The target was a multi-sensor hybrid histidine kinase from Halomonas, or possibly a single domain of it. The site lay mostly on helices, with a few loop residues, and offered a mix of hydrophobic, polar and charged side chains.

Target sequence: MTLPLESLREFDIDAGLVYADGDQELYLEVLAMFHEQLTTEFAGLPQRLRTDITTDLARQAHTLKGSASSVGATHIAAAAQVIDQQIKEGKTSLEVELLDRLHASIQSALHELNSVL

The binder was an antibody Fv, and it started as: VH: QVQLQESGPGLVKPSETLSLTCTVSGGSTNFRKFEFTWIRQSPGKGLEWIGHIRAGDLTYYNPSLKSRLTISIDTSKTQFSLKLSSVTAADTAIYYCVRGGLLSGDIIWGQGTMVTVSS VL: DIQMTQSPSSLSASVGDRVTITCQASQDVGADLNWYQQKPGKAPKLLIYDISNLHTGVPSRFSGSGSGTDFTFTISSLQPEDIATYFCQHDGPQSSAFGGGTKVEIK

Here is the predicted structure of the unmutated complex.
């Protein structure tokens, strides 16, 4: 099974392949795991972050940052990084524009993953 | 609940091969989702990474041990193995197996098994 | 080959004190930096993963911070049950390394 590298705009394939040691088949399996995380563990996360920032929500935002970075989901990772940093700095509410950016990035990534998985 | 259990001989003679097995019980059997690691701890030297296997086939070794070291996984038996050849007293340690997710996630340690290299 | 330099090697503090332990990597390790607690006769216990995330069930008095090569672990108010040795770990996809450990004792 071979990835259509040029078809993915939401993923930096070269960065993601570092974590898979250049193994494209493993990278596709990791992308499938990430797809599952986005539709289960992180489902609705940008909306849930609009309310009280619980310890569990803070953990979820950080985990999303880490998973997105590992697979090369650069737009998700960038938005999640800002969110993670603001929570660590003690902010109790997050900018709506930031959360909308995260939401849009997740939806775009899901659309691409649905077309190649 | 996932448990990792190290097994093997507690005493190994110098110049022989140390052979350990980690048996994984409970939880998912899809080893492609995980990283399995051998770590050892000796008195006075602290914790030392030996090597790990990612997704059941990508192996990485500590350069200081690489020439004597083989790690492998048998997915049909849910077992993760270590072989370290030509052992000396410097290889005396508690040996741990560890499982982590390939993406961020839980890290699970075995209880450890003591291995002594002595004639 | 990444080296982790942890300091101090030991410390002694009173209950309620703020305790700080540092770890320096020989090269940039990104976010792949964990902190462990180990009590005598036990396997290490993960406290903090990816620099600053508390593992499930870990008290909030533990925290981590840093970036690049310089990392800090803090106990905001030392408790009697915190007597242990603490280790930093770089845990990357192709290699891993531990710091030398910091033994924490109560005065």
């Amino acid at each position: 099974m071979t990835l259509p590298l040029e078809s993915l705009r939401e993923f930096d394939i070269d960065a993601g392949l570092v974590y898979a040691d250049g193994d494209q088949e493993l990278y596709l399996e990791v992308l499938a795991m990430f797809h599952e995380q986005l539709t289960t563990e992180f489902a609705g996360l940008p909306q849930r972050l609009r309310t009280d920032i619980t310890t569990d929500l803070a953990r979820q935002a950080h985990t999303l940052k880490g998973s997105a970075s590992s697979v090369g989901a650069t737009h998700i990772a960038a938005a999640a990084q800002v969110i993670d940093q603001q929570i660590k700095e003690g902010k109790t509410s997050l900018e709506v524009e930031l959360l909308d950016r995260l939401h849009a990035s997740i939806q775009s990534a899901l659309h691409e993953l649905n077309s190649v998985l | 609940q996932v448990q990792l259990q190290e097994s093997g001989p507690g005493l190994v003679k110098p110049s022989e091969t140390l052979s350990l097995t980690c048996t994984v019980s409970g939880g998912s059997t899809n080893f492609r989702k995980f990283e399995f690691t051998w770590i050892r701890q000796s008195p006075g030297k602290g914790l030392e990474w030996i090597g790990h296997i990612r997704a059941g086939d990508l192996t990485y070794y500590n350069p200081s041990l690489k020439s004597r070291l083989t790690i492998s996984i048998d997915t049909s038996k849910t077992q993760f193995s270590l072989k370290l050849s030509s052992v000396t007293a410097a290889d005396t340690a508690i040996y741990y197996c560890v499982r982590g997710g390939l993406l961020s996630g839980d890290i699970i340690w075995g209880q450890g098994t003591m291995v002594t290299v002595s004639s | 080959d990444i080296q982790m330099t942890q300091s101090p090697s030991s410390l002694s503090a009173s209950v309620g004190d703020r305790v700080t332990i540092t770890c320096q990597a020989s090269q940039d390790v990104g976010a792949d930096l964990n902190w462990y607690q180990q009590k005598p006769g036990k396997a290490p216990k993960l406290l903090i993963y990816d620099i600053s995330n508390l593992h499930t069930g870990v008290p909030s008095r533990f925290s981590g911070s840093g970036s690049g090569t310089d990392f800090t672990f803090t106990i905001s108010s030392l408790q009697p049950e915190d007597i242990a040795t603490y280790f930093c770990q770089h845990d990357g996809p192709q290699s891993s390394a531990f710091g030398g450990g910091t033994k924490v004792e109560i005065k």

Every outcome and contact below reflects a computed view of the interface, and none was measured in a lab. Binder residues carry VH or VL, while unmarked residues belong to the target. Numbering runs sequentially along each chain and follows no antibody scheme. Each trial made one swap in the running best, beginning with the starting design, which could not be placed on the target with confidence.

## Trial 1: VH A55L

With VH A55L, in CDR-H2, the design was expected to be a stronger binder. The complex now had a defined arrangement, in which the leucine rested against target residues L26 and V30. Alanine offers only a methyl group, so the longer side chain probably helped by reaching this hydrophobic patch of helix. The variant became the running best.

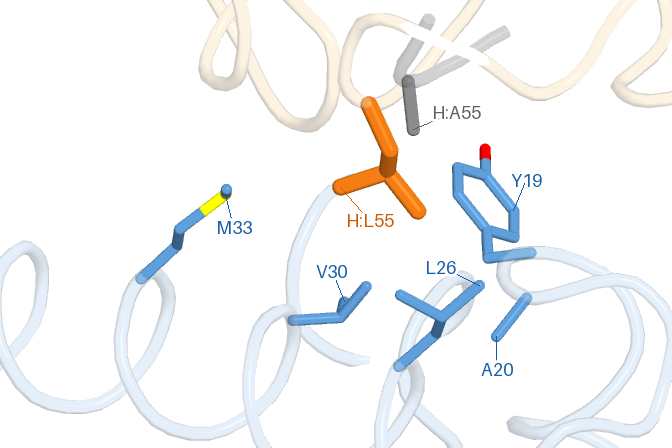
VH A55L, with the old side chain in gray, the new one in orange, and target residues Y19, A20, L26, V30 and M33 in blue. These views use one predicted model apiece and draw its polar contacts as dashes; the text goes by what most predictions agree on, which may be fewer bonds.

## Trial 2: VL T56W

The CDR-L2 swap VL T56W was expected to make a weaker binder. Threonine had formed a hydrogen bond with target R59, whereas the tryptophan variant had no reliable placement. Losing the small hydroxyl partner for arginine may have mattered, as may the bulk of the indole ring. Threonine stayed.

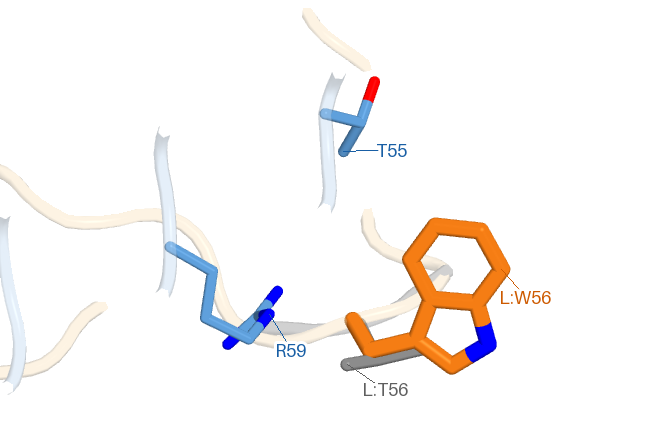
VL T56W, laid onto the earlier design's pose, beside target T55 and R59.

## Trial 3: VL H55E

VL H55E, also in CDR-L2, gave what was expected to be a stronger binder, and it was kept. Histidine and glutamate both only grazed target R59, though a negative charge plausibly suited the arginine's surroundings.

The clearer changes came elsewhere. VL D50 gained packing and a hydrogen bond with target H62, and the backbone of VH L102 gained a hydrogen bond to Y19, while VL P93 lost its contact with V18. The benefit may therefore have been partly indirect.

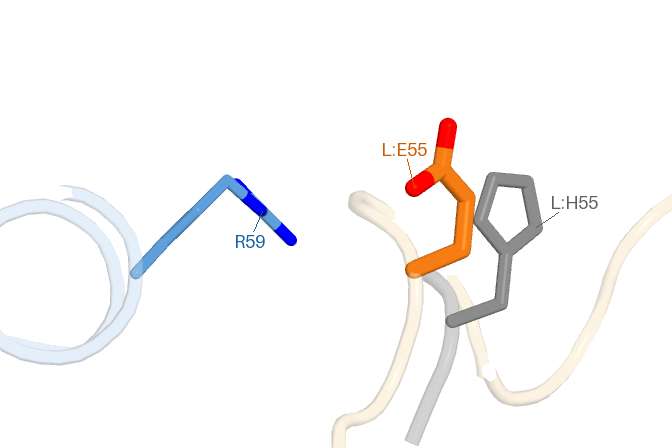
VL H55E, shown with target R59.

## Trial 4: VH L103I

After VH L103I, in CDR-H3, the design was expected to be a far weaker binder. Leucine had nestled among target Y19, V30, M33, F34, Q37 and V71, with its backbone hydrogen-bonded to S67. With isoleucine, the binder's position became uncertain.

The two side chains are equal in size, but isoleucine branches closer to the backbone. This largely hydrophobic pocket seemed to depend on shape as well as greasiness, and leucine was retained.

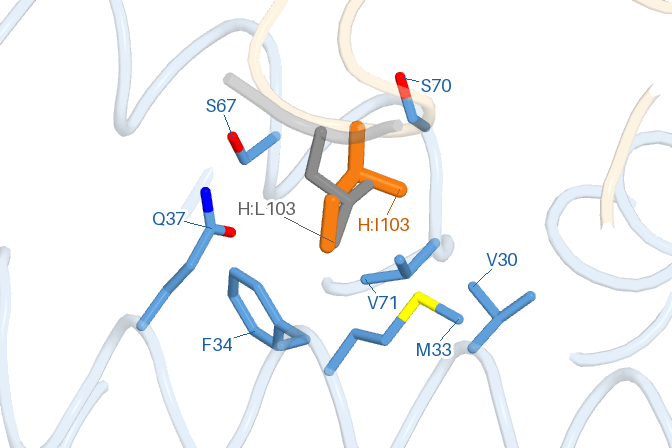
VH L103I among target V30, M33, F34, Q37, S67, S70 and V71.

## Trial 5: VL A31E

A stronger binder was expected from VL A31E, in CDR-L1. Alanine had made no consistent contact, but glutamate formed a salt bridge with target K65. Its length and negative charge suited the lysine, and the pairing apparently outweighed a lost hydrogen bond between VL Y49 and target R59. The swap was carried forward.

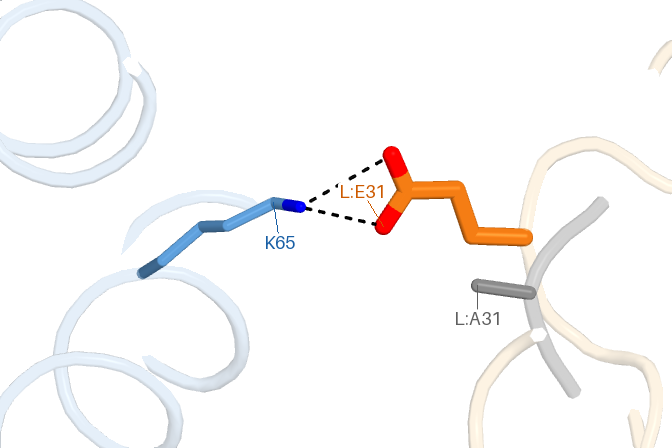
VL A31E next to target K65.

## Trial 6: VL S52K

Back in CDR-L2, VL S52K was expected to yield a weaker binder and was dropped. Serine had hydrogen-bonded to target K88, while the new lysine merely lay against it. The likely cost was trading a polar bond for two positive side chains close together.

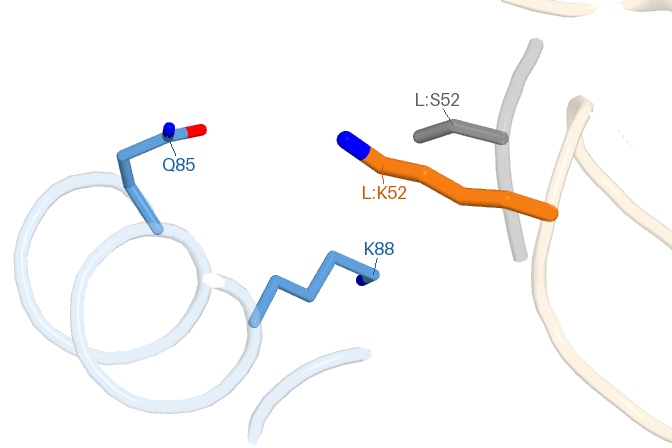
VL S52K with target Q85 and K88.

## Trial 7: VH S104T

The variant carrying VH S104T, in CDR-H3, was expected to bind about as well as the running best. Serine had brushed target Q37 and T63, and threonine touched these and E41 just as lightly. A salt bridge appeared between VL E55 and target R59 without bringing an overall gain. The extra methyl group seemed to be tolerated at this loosely engaged position, but serine remained.

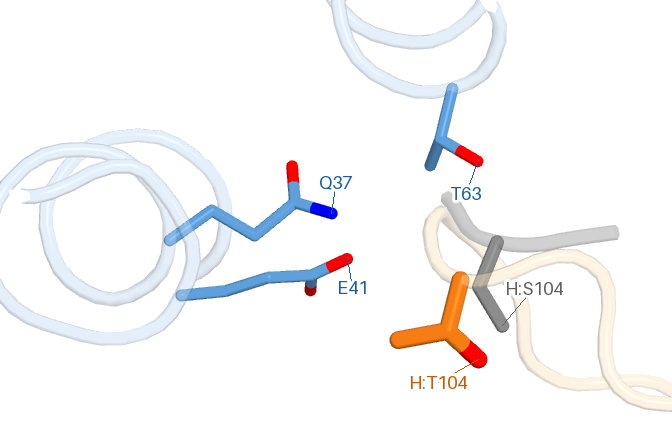
VH S104T near target Q37, E41 and T63.

## Trial 8: VL Q94I

VL Q94I, in CDR-L3, left the expected binding strength essentially unchanged. Glutamine had made a hydrogen bond to the backbone of target V18, and isoleucine found no lasting contact. The bond from VL S52 to target K88 also disappeared. Neither bond seemed essential, perhaps because water can replace such partners at a surface. This also hinted that charge was the larger problem in trial 6. The running best kept its glutamine.

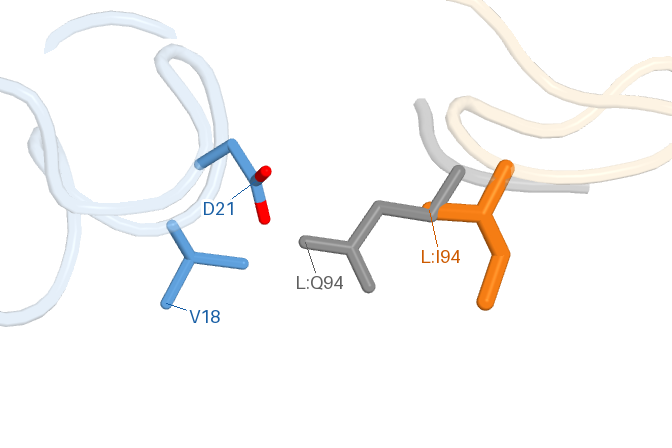
VL Q94I alongside target V18 and D21.

## Trial 9: VH K33Y

The CDR-H1 variant VH K33Y was expected to be a weaker binder. Lysine had formed a salt bridge with target E36. Tyrosine made a hydrogen bond there instead and leaned on target M33. Elsewhere, VH R32 gained contact with E29, but VL S52 lost its bond to K88 and VL P93 came away from Y19. The added packing apparently did not repay the lost charge pair, so lysine stayed.

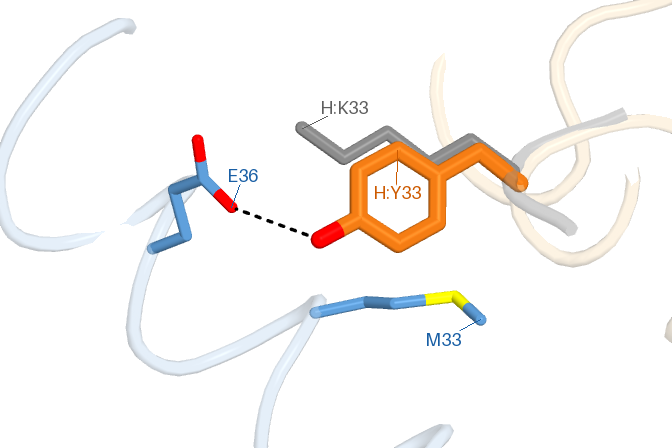
VH K33Y with target M33 and E36.

## Trial 10: VH G101V

With VH G101V, in CDR-H3, the design was expected to be a stronger binder, and it became the running best. Neither glycine nor valine held any steady contact with the target, so direct contacts did not explain the result.

Valine restricts the backbone more than glycine does and may have settled the loop. Nearby, the backbone of VH L103 gained a hydrogen bond to target Y19, and VH R32 came to rest on E29. Meanwhile, VH L102 and VL P93 lost their packing against Y19, and VL S52 lost its bond to K88.

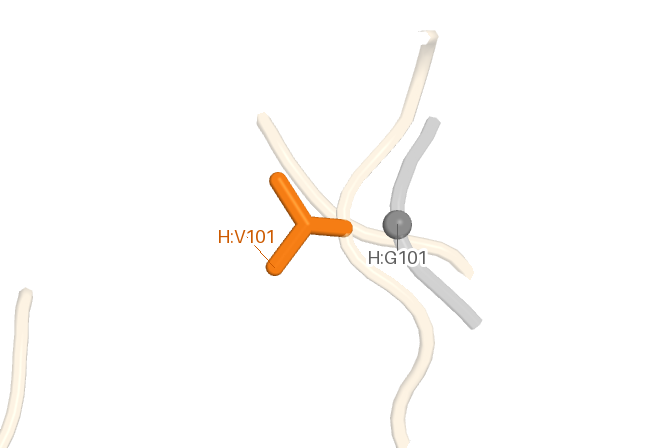
VH G101V, with no target residue close enough to be drawn.

## Trial 11: VH L103Y

VH L103Y, in CDR-H3, was expected to produce a weaker binder. Tyrosine lay against target G66, S67 and S70, giving up leucine's hydrophobic contacts and its backbone hydrogen bonds to Y19 and S67. The disturbance spread: VH R54 lost its hold on Y19, VH L55 left A20, and VH D57 approached the similarly charged D23, although VH R32 gained contact with L26.

The larger, polar-tipped ring probably did not fit the pocket, which agreed with the sensitivity to shape suggested by isoleucine. Leucine again stayed.

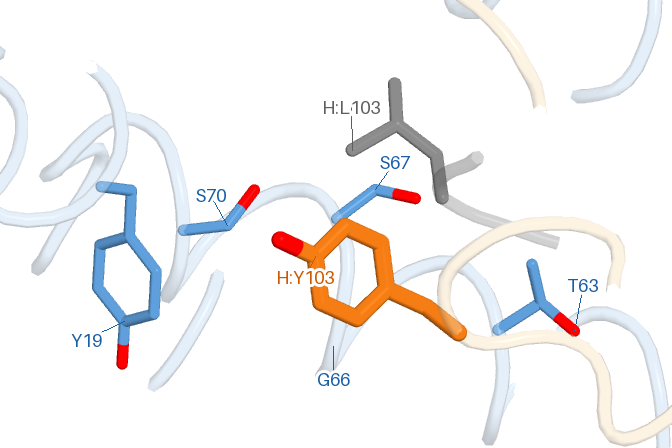
VH L103Y, with the old binder laid onto the new pose, near target Y19, T63, G66, S67 and S70.

## Trial 12: VH R54W

A weaker binder was expected from the CDR-H2 swap VH R54W. Arginine had both lain against target Y19 and hydrogen-bonded to its backbone. Tryptophan preserved only the packing, which suggested that its rigid ring could not position a donor as arginine's flexible chain did. The swap was discarded.

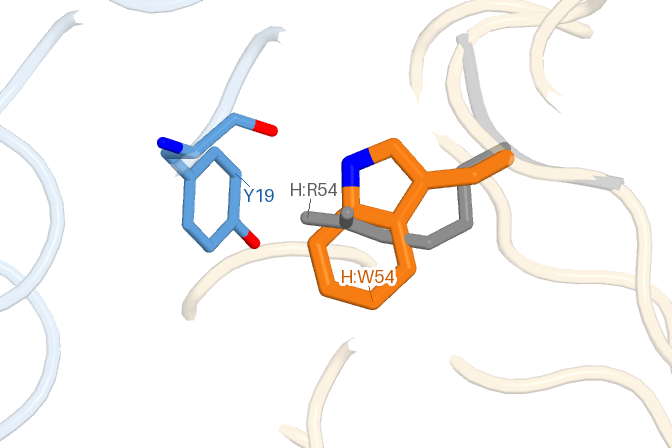
VH R54W beside target Y19.

## Trial 13: VH L58Y

Further along CDR-H2, VH L58Y was expected to give a far weaker binder. Leucine had fitted against target A20, D21 and L26. Tyrosine kept L26 and added a hydrogen bond to D23, but it lost A20 and D21, and VH L55 slipped off V30. The bigger ring may have disrupted the close fit that the two leucines shared. The running best was unchanged.

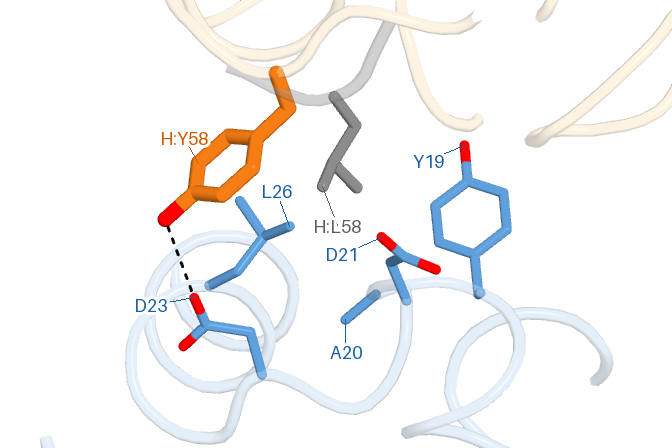
VH L58Y among target Y19, A20, D21, D23 and L26.

## Trial 14: VH R54I

The CDR-H2 variant VH R54I was expected to be a far weaker binder. Isoleucine scarcely reached target Y19, and its side chain could not replace arginine's hydrogen bond. VH L103 also lost its packing and backbone bond with Y19, and VH L55 lost A20, although VH L102 regained contact with Y19.

Tryptophan had at least kept the packing and had cost less, so both of arginine's roles probably counted. Arginine was retained.

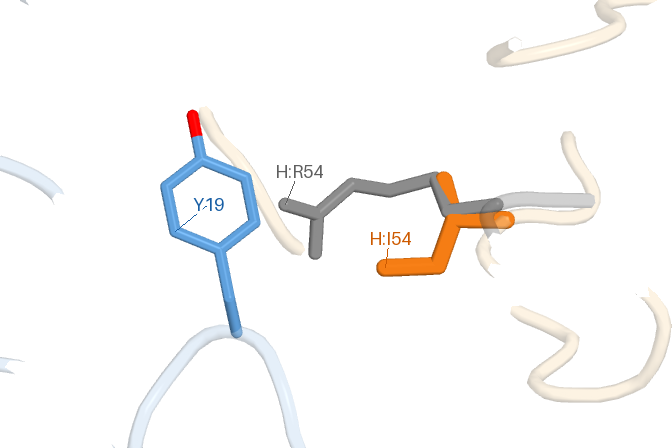
VH R54I, shown with target Y19.

## Trial 15: VL P93L

VL P93L, in CDR-L3, was expected to make a stronger binder and was kept. By this point proline had no persistent contact with the target, whereas leucine settled against V18 and Y19. Its longer reach probably let it cover hydrophobic surface that the compact proline ring left open. VH Y60 also gained a hydrogen bond to target D21, while VH D57 moved near D23, a possible repulsion that did not cancel the gain.

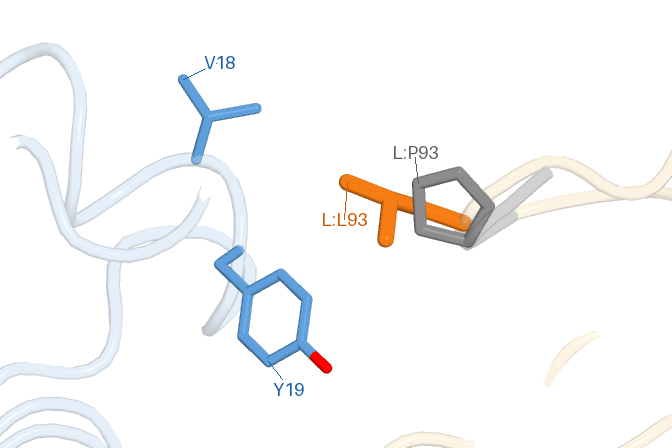
VL P93L with target V18 and Y19.

## The overall best

The best design combined VH A55L and VH G101V with VL A31E, VL H55E and VL P93L. It was expected to be a far stronger binder than the start, and its interface was predicted with confidence.

Final sequence: VH: QVQLQESGPGLVKPSETLSLTCTVSGGSTNFRKFEFTWIRQSPGKGLEWIGHIRLGDLTYYNPSLKSRLTISIDTSKTQFSLKLSSVTAADTAIYYCVRGVLLSGDIIWGQGTMVTVSS VL: DIQMTQSPSSLSASVGDRVTITCQASQDVGEDLNWYQQKPGKAPKLLIYDISNLETGVPSRFSGSGSGTDFTFTISSLQPEDIATYFCQHDGLQSSAFGGGTKVEIK

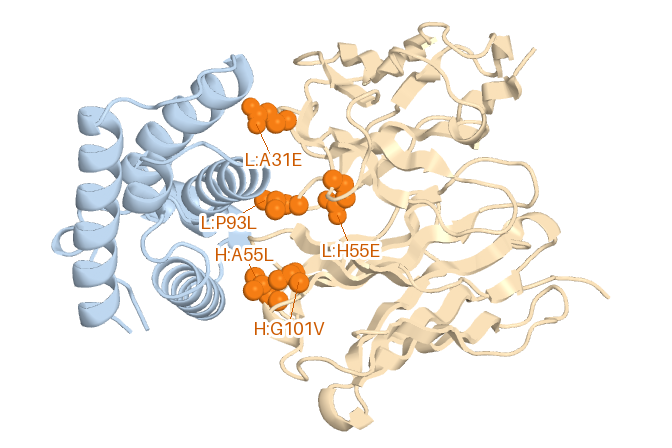
The whole final complex, with the target in pale blue, the binder in pale orange, and side chains that differ from the start as orange spheres.

## What this target wants

The predictions favored a hydrophobic center built from leucines. VH L103 occupied the pocket around target V30, M33, F34 and V71, VH L55 and VH L58 covered the patch around A20 and L26, and VL L93 reached V18 and Y19. At VH 54 they favored arginine, which could both pack against Y19 and bond to its backbone. Valine did better than glycine at VH 101, possibly by shaping CDR-H3.

Around that center, they favored complementary polar side chains: VH K33 for target E36, VL E31 for K65, and VL T56 and VL E55 near R59. VH R32 paired with E29, and VL Y49, VL D50 and VL N53 gathered around H62, though no swap tested those positions.

The changes to avoid, by these predictions, were isoleucine at VH 103 or VH 54, tyrosine at VH 58, and to a lesser degree a positive charge beside target K88. Large aromatic replacements fared worse wherever they were tried, even when they added contacts, so this site appeared to reward close fit and matched charge over bulk.